The target was the putative catalytic core domain of a MazG NTP pyrophosphohydrolase from Pseudoalteromonas: MGICKKTLFNSAIEKWGVKTQASMAMGECGELTAELNKLFIQERMGHRDNVIEEIADVAIMSEQIIHMLGAEDELEKVKLKKLERLSGIINDTIYHPHKEVHHDEI

The starting design was a 65-residue minibinder: SIRELLERTDDNEVLRIAAAQAMGIVANDEPGDEEIEAVLERLKNAGPEFEQLYDHLLRKYRKRQ

Predicted structure:
Amino acid sequence: MGICKKTLFNSAIEKWGVKTQASMAMGECGELTAELNKLFIQERMGHRDNVIEEIADVAIMSEQIIHMLGAEDELEKVKLKKLERLSGIINDTIYHPHKEVHHDEI
Amino acid sequence: SIRELLERTDDNEVLRIAAAQAMGIVANDEPGDEEIEAVLERLKNAGPEFEQLYDHLLRKYRKRQ
């Protein structure tokens, strides 16, 4: 049985407001950061499920933020551009001059 | 710091930032139980728009205990 994410996101925004949902997203990013450090950098046992939980939280909040911006189509275009750049970097097809300005295309 | 942020009375934007920082402090197992509890008390009394932040931070904090 399907959950309509747009309806749920609209309800959350009505109930708690854009600023509060943005701050929730900020906190969830911090929680994911902590769990990534524990699992992958510190190599602690037992944090795999925590990472998955925080990724789910961040993914859902990211969808909610894009919904608030009305930018779902633009997001997909930006994601494709970033994946193409990543592929080029991996395959050594993009030049990165030593003194180029550090404004990122991301 | 959370304590400096909370000294600003009834500013909802300050409370939102403090809550986000508190979530990070709890997740990183940092000391600061008194500060986290102060944030929780402020969230509890801040009105319905803070219900989700309160429930979330409380759940994470209790899990750490």
């Amino acid at each position: 049985m399907g959950i309509c994410k747009k309806t749920l996101f609209n309800s959350a925004i009505e109930k708690w407001g854009v600023k509060t949902q943005a701050s929730m997203a900020m906190g969830e990013c911090g929680e994911l950061t902590a769990e990534l450090n524990k699992l992958f950098i510190q190599e602690r046992m037992g944090h795999r499920d925590n990472v998955i939980e925080e990724i789910a939280d961040v993914a859902i909040m990211s969808e909610q933020i894009i919904h608030m911006l009305g930018a779902e189509d633009e997001l997909e275009k930006v994601k494709l551009k970033k994946l193409e750049r990543l592929s080029g970097i991996i395959n050594d097809t993009i030049y990165h001059p030593h003194k180029e300005v550090h404004h990122d295309e991301i | 710091s959370i304590r400096e942020l909370l000294e600003r009375t009834d500013d909802n934007e300050v409370l939102r930032i403090a809550a986000a920082q508190a979530m990070g402090i709890v997740a990183n197992d940092e000391p600061g139980d008194e500060e986290i509890e102060a944030v929780l008390e402020r969230l509890k009394n801040a009105g319905p728009e803070f219900e989700q932040l309160y429930d979330h931070l409380l759940r994470k904090y209790r899990k750490r205990q």

The site was a largely helical surface of the target, which the binder met with its second and fourth helices and one loop. Helix 2 ran from the target's Lys19 and Thr20, past Ser23, Met26 and Gly27, to Glu31 and Lys38. Helix 4 covered the target's Trp16 and Met24 and also reached Glu31. Salt bridges bordered this area, joining the binder's Glu13 to Lys19, Glu51 to Lys15, Lys60 to Glu31 and Glu54, and the loop residue Asp29 to Lys38 and Arg44.

All structures and outcomes here came from a structural model, and are plausible predictions that no experiment has checked. Each step mutated the incumbent, the best design up to that point, and was compared with it.

## Step 1: Positions 16, 51 and 53

R16E/E51D/L53I was predicted to bind worse than the starting design, and the model could not place it reliably on the target. In helix 2, the binder's Arg16 had lain against the target's Lys19 and Ser23 and hydrogen-bonded to Thr20. In helix 4, Glu51 had paired with the target's Lys15, and Leu53 had rested on Thr20 and Met24. The mutations reversed a charge, shortened an acid and introduced a beta-branched side chain, and their effects could not be separated.

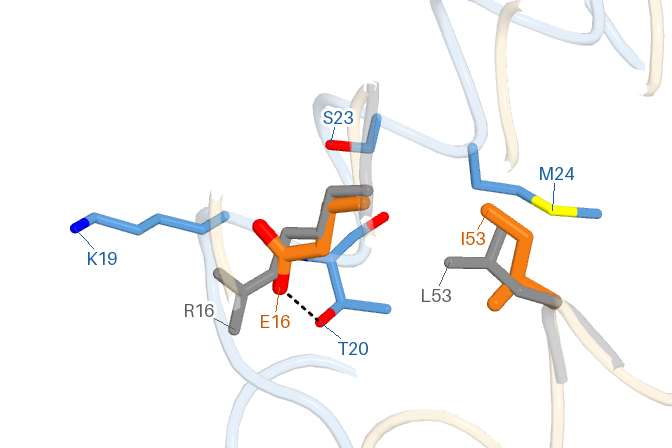
R16E and L53I near the target's Lys19, Thr20, Ser23 and Met24, with old side chains in gray, new ones in orange and target residues in blue. Here and below, any dashes link polar atoms that lie close in one sampled model; the discussion ignores those that don't recur across predictions.

## Step 2: Position 52

With Q52P, predicted binding was weaker. The binder's Gln52, in helix 4, had packed against the target's Trp16 and Met24 and formed a hydrogen bond with Gln21. Proline cannot make that side-chain bond and also restricts the backbone. Either might have mattered in this sequence, but no dependable binding geometry emerged to show which.

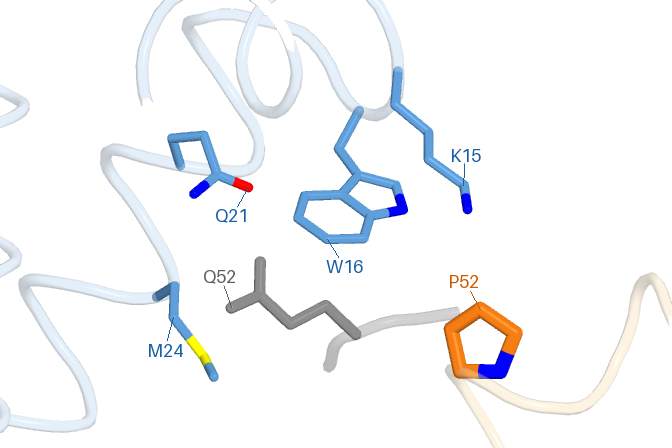
Q52P laid onto the earlier design's pose, with the target's Lys15, Trp16, Gln21 and Met24.

## Step 3: Position 60

K60I was inferior by the score, and its placement was uncertain. Lys60 of the binder's helix 4 had formed salt bridges with the target's Glu31 and Glu54. Isoleucine has neither the charge nor the reach for this, so the likely cost was leaving those acids without their partner.

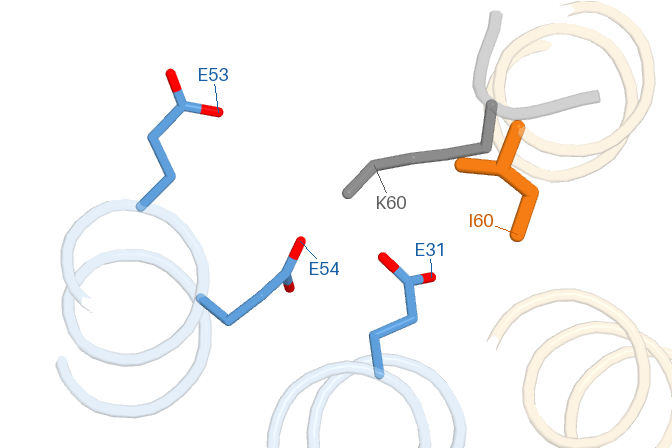
K60I with the target's Glu31, Glu53 and Glu54.

## Step 4: Position 63

The charge reversal K63E was predicted to bind worse. The binder's Lys63, near the end of helix 4, had only grazed the target's Asn50 and Glu53, and the variant had no well-defined pose. Charges act beyond direct contact, so an added acid may have been repelled by this acidic part of the target.

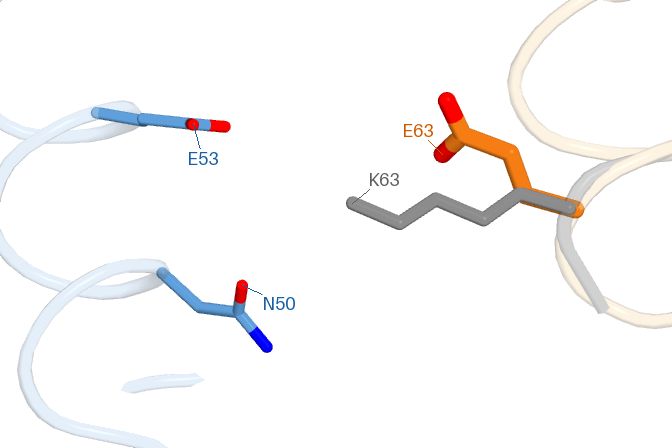
K63E with the target's Asn50 and Glu53.

## Step 5: Position 28

Predicted binding weakened with N28V, and the model found no convincing complex. Asn28, at the end of the binder's helix 2, had made only marginal contact with the target's Ala34, too little to explain the result. Asparagine often suits the backbone turn where a helix ends, which valine may have accommodated less well. The starting design remained the incumbent.

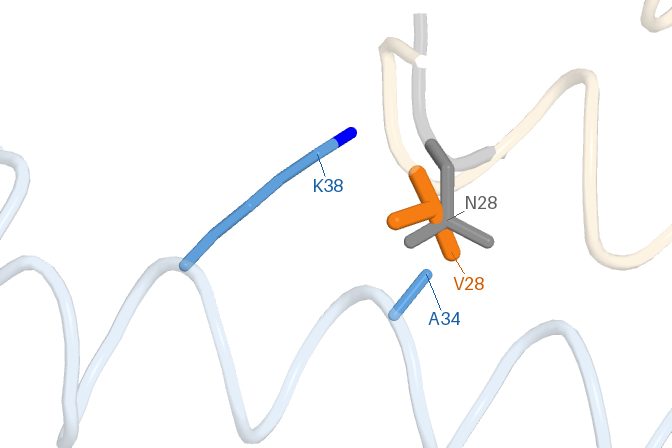
N28V with the target's Ala34 and Lys38.

## Step 6: Position 20

A20P was predicted to bind far better and became the incumbent. In the binder's helix 2, Ala20 had packed on the target's Met26, whereas Pro20 touched both Met26 and Ser23. Elsewhere, the binder gained backbone hydrogen bonds from Arg16 to Ser23 and from Glu49 to Thr20, and Glu51 gained a hydrogen bond to Trp16. The salt bridge from the binder's Glu13 to Lys19 was lost.

Proline usually disturbs a helix, but here its compact ring appeared to suit a close approach to the target. The changes in both helices suggested that the binder had settled a little differently as a whole.

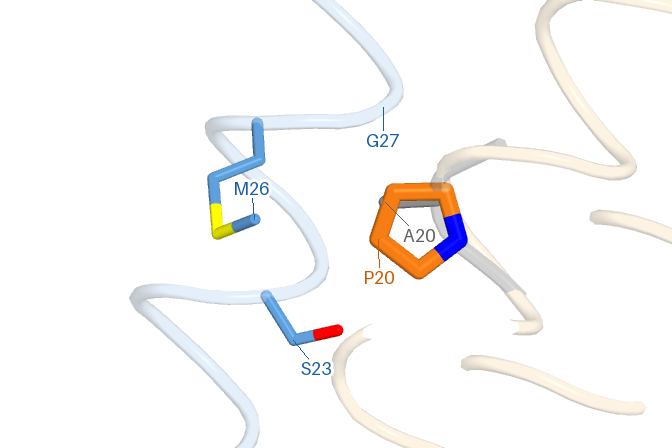
A20P with the target's Ser23, Met26 and Gly27.

## Step 7: Position 51

E51P proved inferior to the new incumbent by the score. The binder's Glu51 had formed a salt bridge with the target's Lys15 while packing against Trp16 and hydrogen-bonding to it. Pro51 merely brushed Trp16. The binder's Glu13 recovered its bridge to Lys19, but Met23 lost contact with the target's Glu28. Losing a long polar side chain at this edge probably contributed, as may the constraint on helix 4.

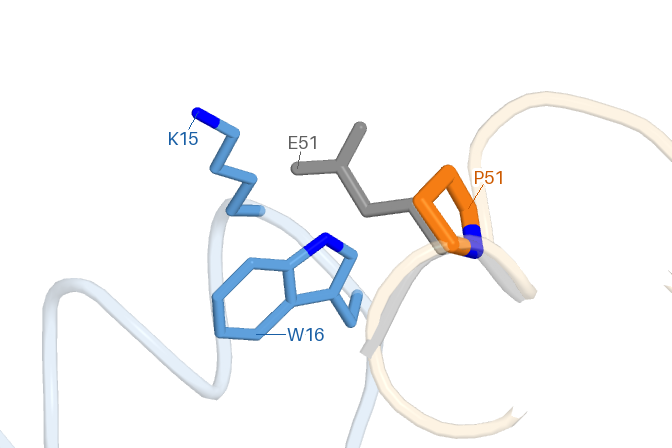
E51P with the target's Lys15 and Trp16.

## Step 8: Positions 13, 28 and 51

For E13R/N28Y/E51M, predicted binding was much weaker, with no trustworthy pose. The binder's Glu13 and Asn28 had been in only faint contact with the target's Lys19 and Ala34, respectively, while Glu51 had engaged Lys15 and Trp16. The variant put a positive charge near Lys19, added bulk at the end of helix 2 and removed the acid facing Lys15. Each was a plausible liability, but none could be singled out.

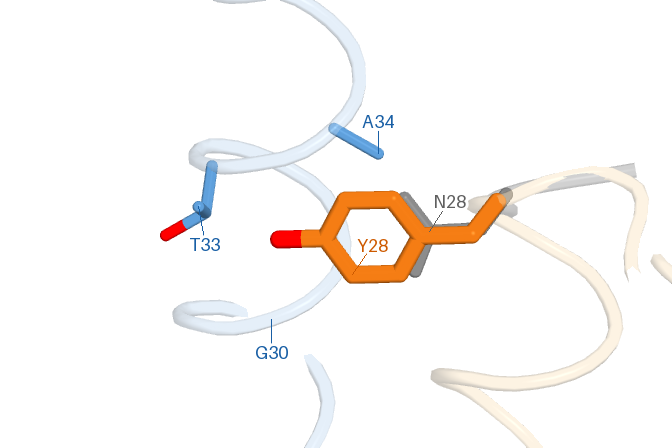
N28Y with the target's Gly30, Thr33 and Ala34.

## Step 9: Position 13

E13D was superior by the score and was carried forward with A20P. Where the binder's Glu13 had hardly reached the target's Lys19, Asp13 formed a salt bridge with it. The shorter, less flexible acid may have held its charge in a better position. The gain came despite the loss of the binder's Met23 contact with Glu28 and its Glu49 backbone bond to Thr20.

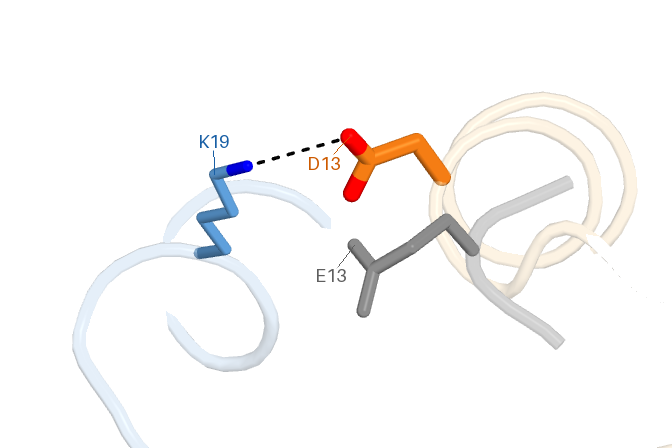
E13D with the target's Lys19.

## Step 10: Position 49

E49N was predicted to bind far worse. Like Glu49 before it, Asn49 in the binder's helix 4 packed on the target's Trp16, and it added a backbone hydrogen bond to Thr20. The binder's Met23 lost contact with the target's Glu31. These small changes did not explain so large a drop, although removing a negative charge near the target's lysines may have played a part.

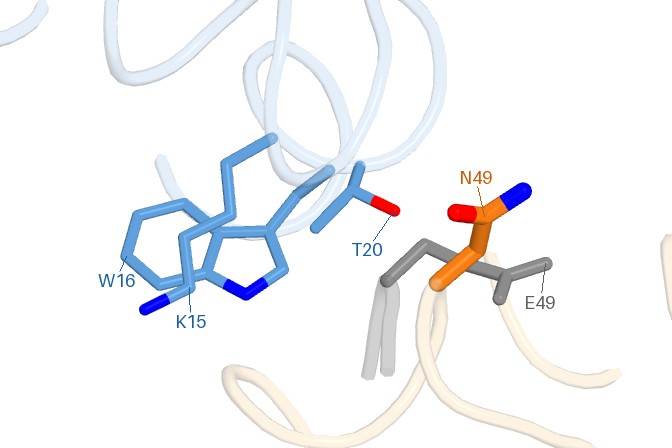
E49N with the target's Lys15, Trp16 and Thr20.

## Step 11: Position 52

Q52P, now on the E13D/A20P background, gave much weaker predicted binding. The binder's Pro52 kept the packing on the target's Trp16 and Met24 and extended it to Thr20, but gave up the hydrogen bond that Gln52 had made to Gln21. The binder's Glu49 regained its backbone bond to Thr20, while Met23 came away from Glu31. In this setting, the extra packing apparently did not make up for what was lost.

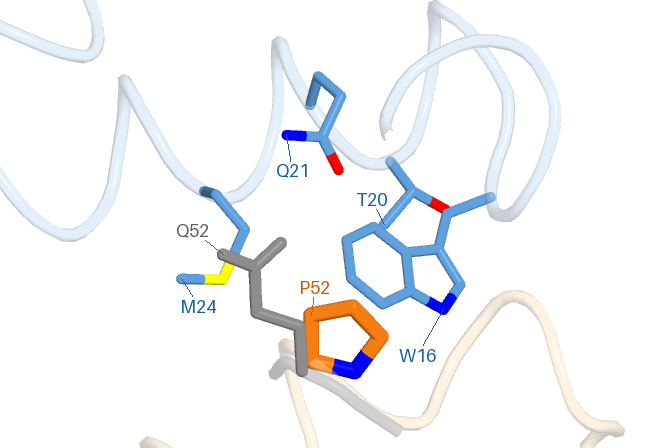
Q52P with the target's Trp16, Thr20, Gln21 and Met24.

## Step 12: Position 52

By the score, Q52I was inferior to the incumbent. The binder's Ile52 still lay on the target's Trp16 and Met24 but could not hydrogen-bond to Gln21. The Glu49 backbone bond to Thr20 returned, while the binder's Pro20 lost contact with Ser23 and its Met23 with Glu31. Greater hydrophobicity was not enough, perhaps because the branched side chain shifted how helix 2 sat.

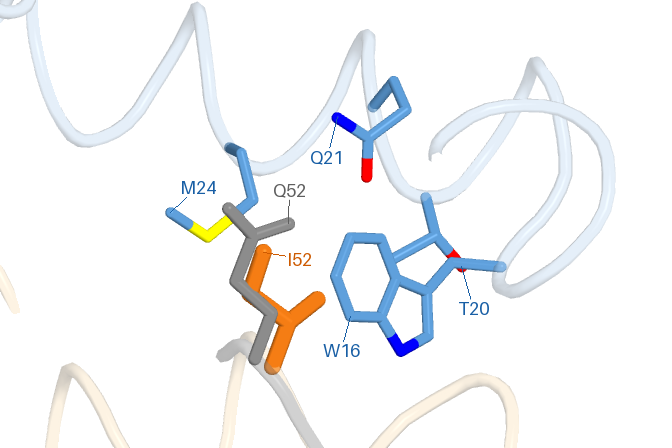
Q52I with the target's Trp16, Thr20, Gln21 and Met24.

## Step 13: Position 29

D29Q left predicted binding essentially unchanged, and the incumbent was kept. In the binder's loop, Asp29 had formed salt bridges with the target's Lys38 and Arg44. Gln29 made only a hydrogen bond to Arg44, and the binder's Pro20 gained contact with Gly27. The charge therefore seemed dispensable, possibly because exposed salt bridges offer little net benefit in water.

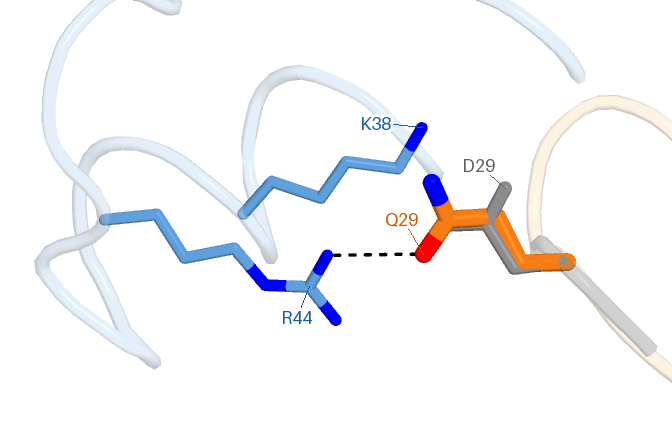
D29Q with the target's Lys38 and Arg44.

## Step 14: Position 51

E51L was predicted to bind worse. In this incumbent, the binder's Glu51 only skimmed the target's Lys15 and Trp16, and Leu51 made no consistent contact at all. Direct contacts thus explained little. As with E51P, the mutation removed an acid near Lys15, so a longer-range attraction may have been lost.

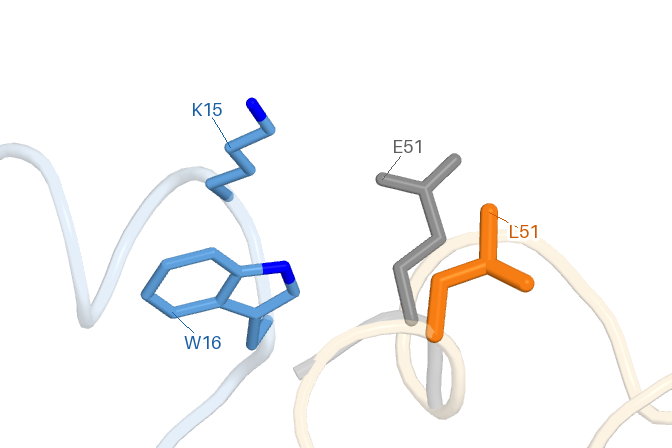
E51L with the target's Lys15 and Trp16.

## Step 15: Position 20

Predicted binding was far weaker with P20F. The binder's Pro20 had sat against the target's Ser23 and Met26, whereas Phe20 lay on Met26 and Gly27. The binder also lost the Arg16 backbone bond to Ser23 and the Met23 contact with Glu31. Together with the alanine and proline results, this suggested a shallow space that a compact ring filled well, but where a large aromatic group displaced helix 2.

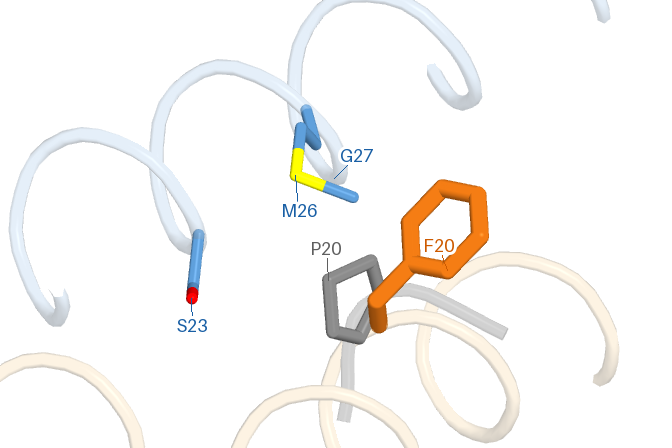
P20F with the target's Ser23, Met26 and Gly27.

## Step 16: Positions 16, 29 and 52

R16Y/D29E/Q52P was predicted to bind better, and all three mutations entered the incumbent. The binder's Tyr16 kept the packing on the target's Lys19 and Ser23 and the backbone bond to Ser23, and it packed on Thr20 where arginine had made a hydrogen bond. Glu29 retained the salt bridges to the target's Lys38 and Arg44 and added packing on Lys38. Pro52 covered the target's Trp16, Thr20 and Met24, without the bond to Gln21. Elsewhere in the binder, Glu49 regained its backbone bond to Thr20, Met23 lost Glu31 and Leu53 lost Thr20.

Tyrosine may have helped by offering a broad surface and removing a positive charge beside Lys19, and glutamate by reaching further. Neither was tested alone, so the credit belonged to the combination. Q52P by itself had been much worse on the same background, which meant that its partners either outweighed its cost or changed its effect.

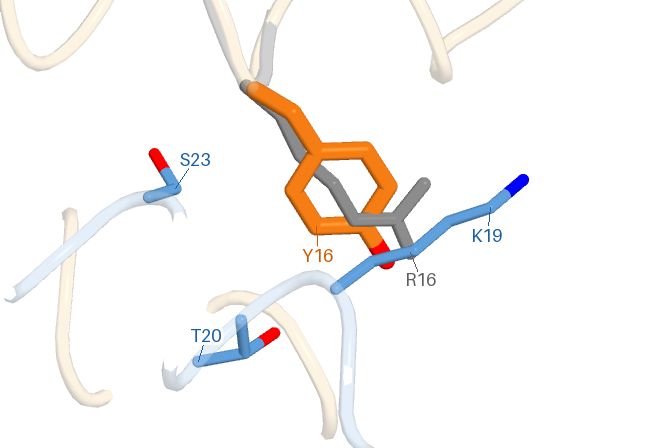
R16Y with the target's Lys19, Thr20 and Ser23.

## Step 17: Position 53

L53R was far inferior by the score and was discarded. Leu53, in the binder's helix 4, had packed on the target's Ser23 and Met24. Arg53 stayed against Met24 and hydrogen-bonded to the backbone of Ser23. The binder's Met23 lost contact with Gly27, and its Glu29 let go of Lys38, while its Glu30 formed salt bridges with Lys38 and Arg44. A long, charged side chain in this uncharged central patch probably disturbed the fit as far away as the loop.

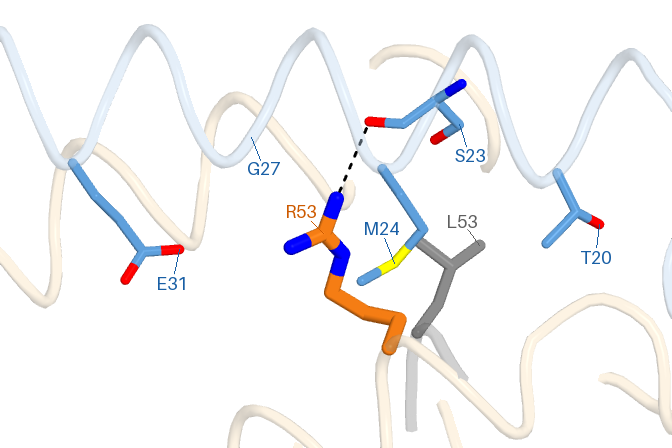
L53R with the target's Thr20, Ser23, Met24, Gly27 and Glu31.

## The overall design and the target's preferences

The best design was the incumbent from step 16, carrying E13D/R16Y/A20P/D29E/Q52P. It had a confidently modelled interface and was predicted to bind far better than the start.

Its sequence was: SIRELLERTDDNDVLYIAAPQAMGIVANEEPGDEEIEAVLERLKNAGPEFEPLYDHLLRKYRKRQ

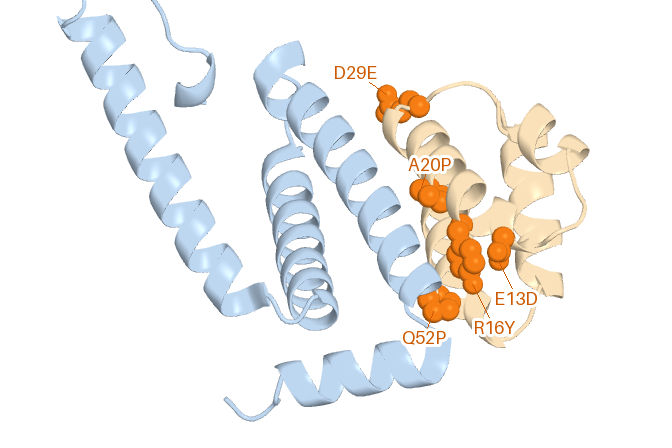
The whole final complex, with the target in pale blue, the binder in pale orange and the side chains that differ from the start as orange spheres.

The predictions favored a close, uncharged centre over the target's Ser23, Met24, Met26 and Gly27. The binder's position 20 did best with proline, the clearest single gain, and position 53 with leucine rather than arginine. Tyr16 and Pro52 extended the packing over the target's Thr20, but were supported only together and with Glu29. The binder's Met23 lay on Gly27, Ala27 on Glu31, and His56 on Met24 and Glu31, though none of these was varied.

Around that centre, the predictions favored complementary charges. The binder did best with aspartate at 13 for the target's Lys19, glutamates at 49 and 51 near Trp16 and Lys15, and lysine at 60 for Glu31 and Glu54. Position 29, facing the target's Lys38 and Arg44, accepted either an acid or glutamine.

The changes to avoid on the binder were aromatic bulk at 20, a positive charge at 53, loss of the charges at 49, 51 or 60, an acid at 63, valine at 28, and proline or isoleucine at 52 on its own. An added hydrogen bond or salt bridge was a poor guide in itself, since such bonds also appeared in variants with much weaker predicted binding.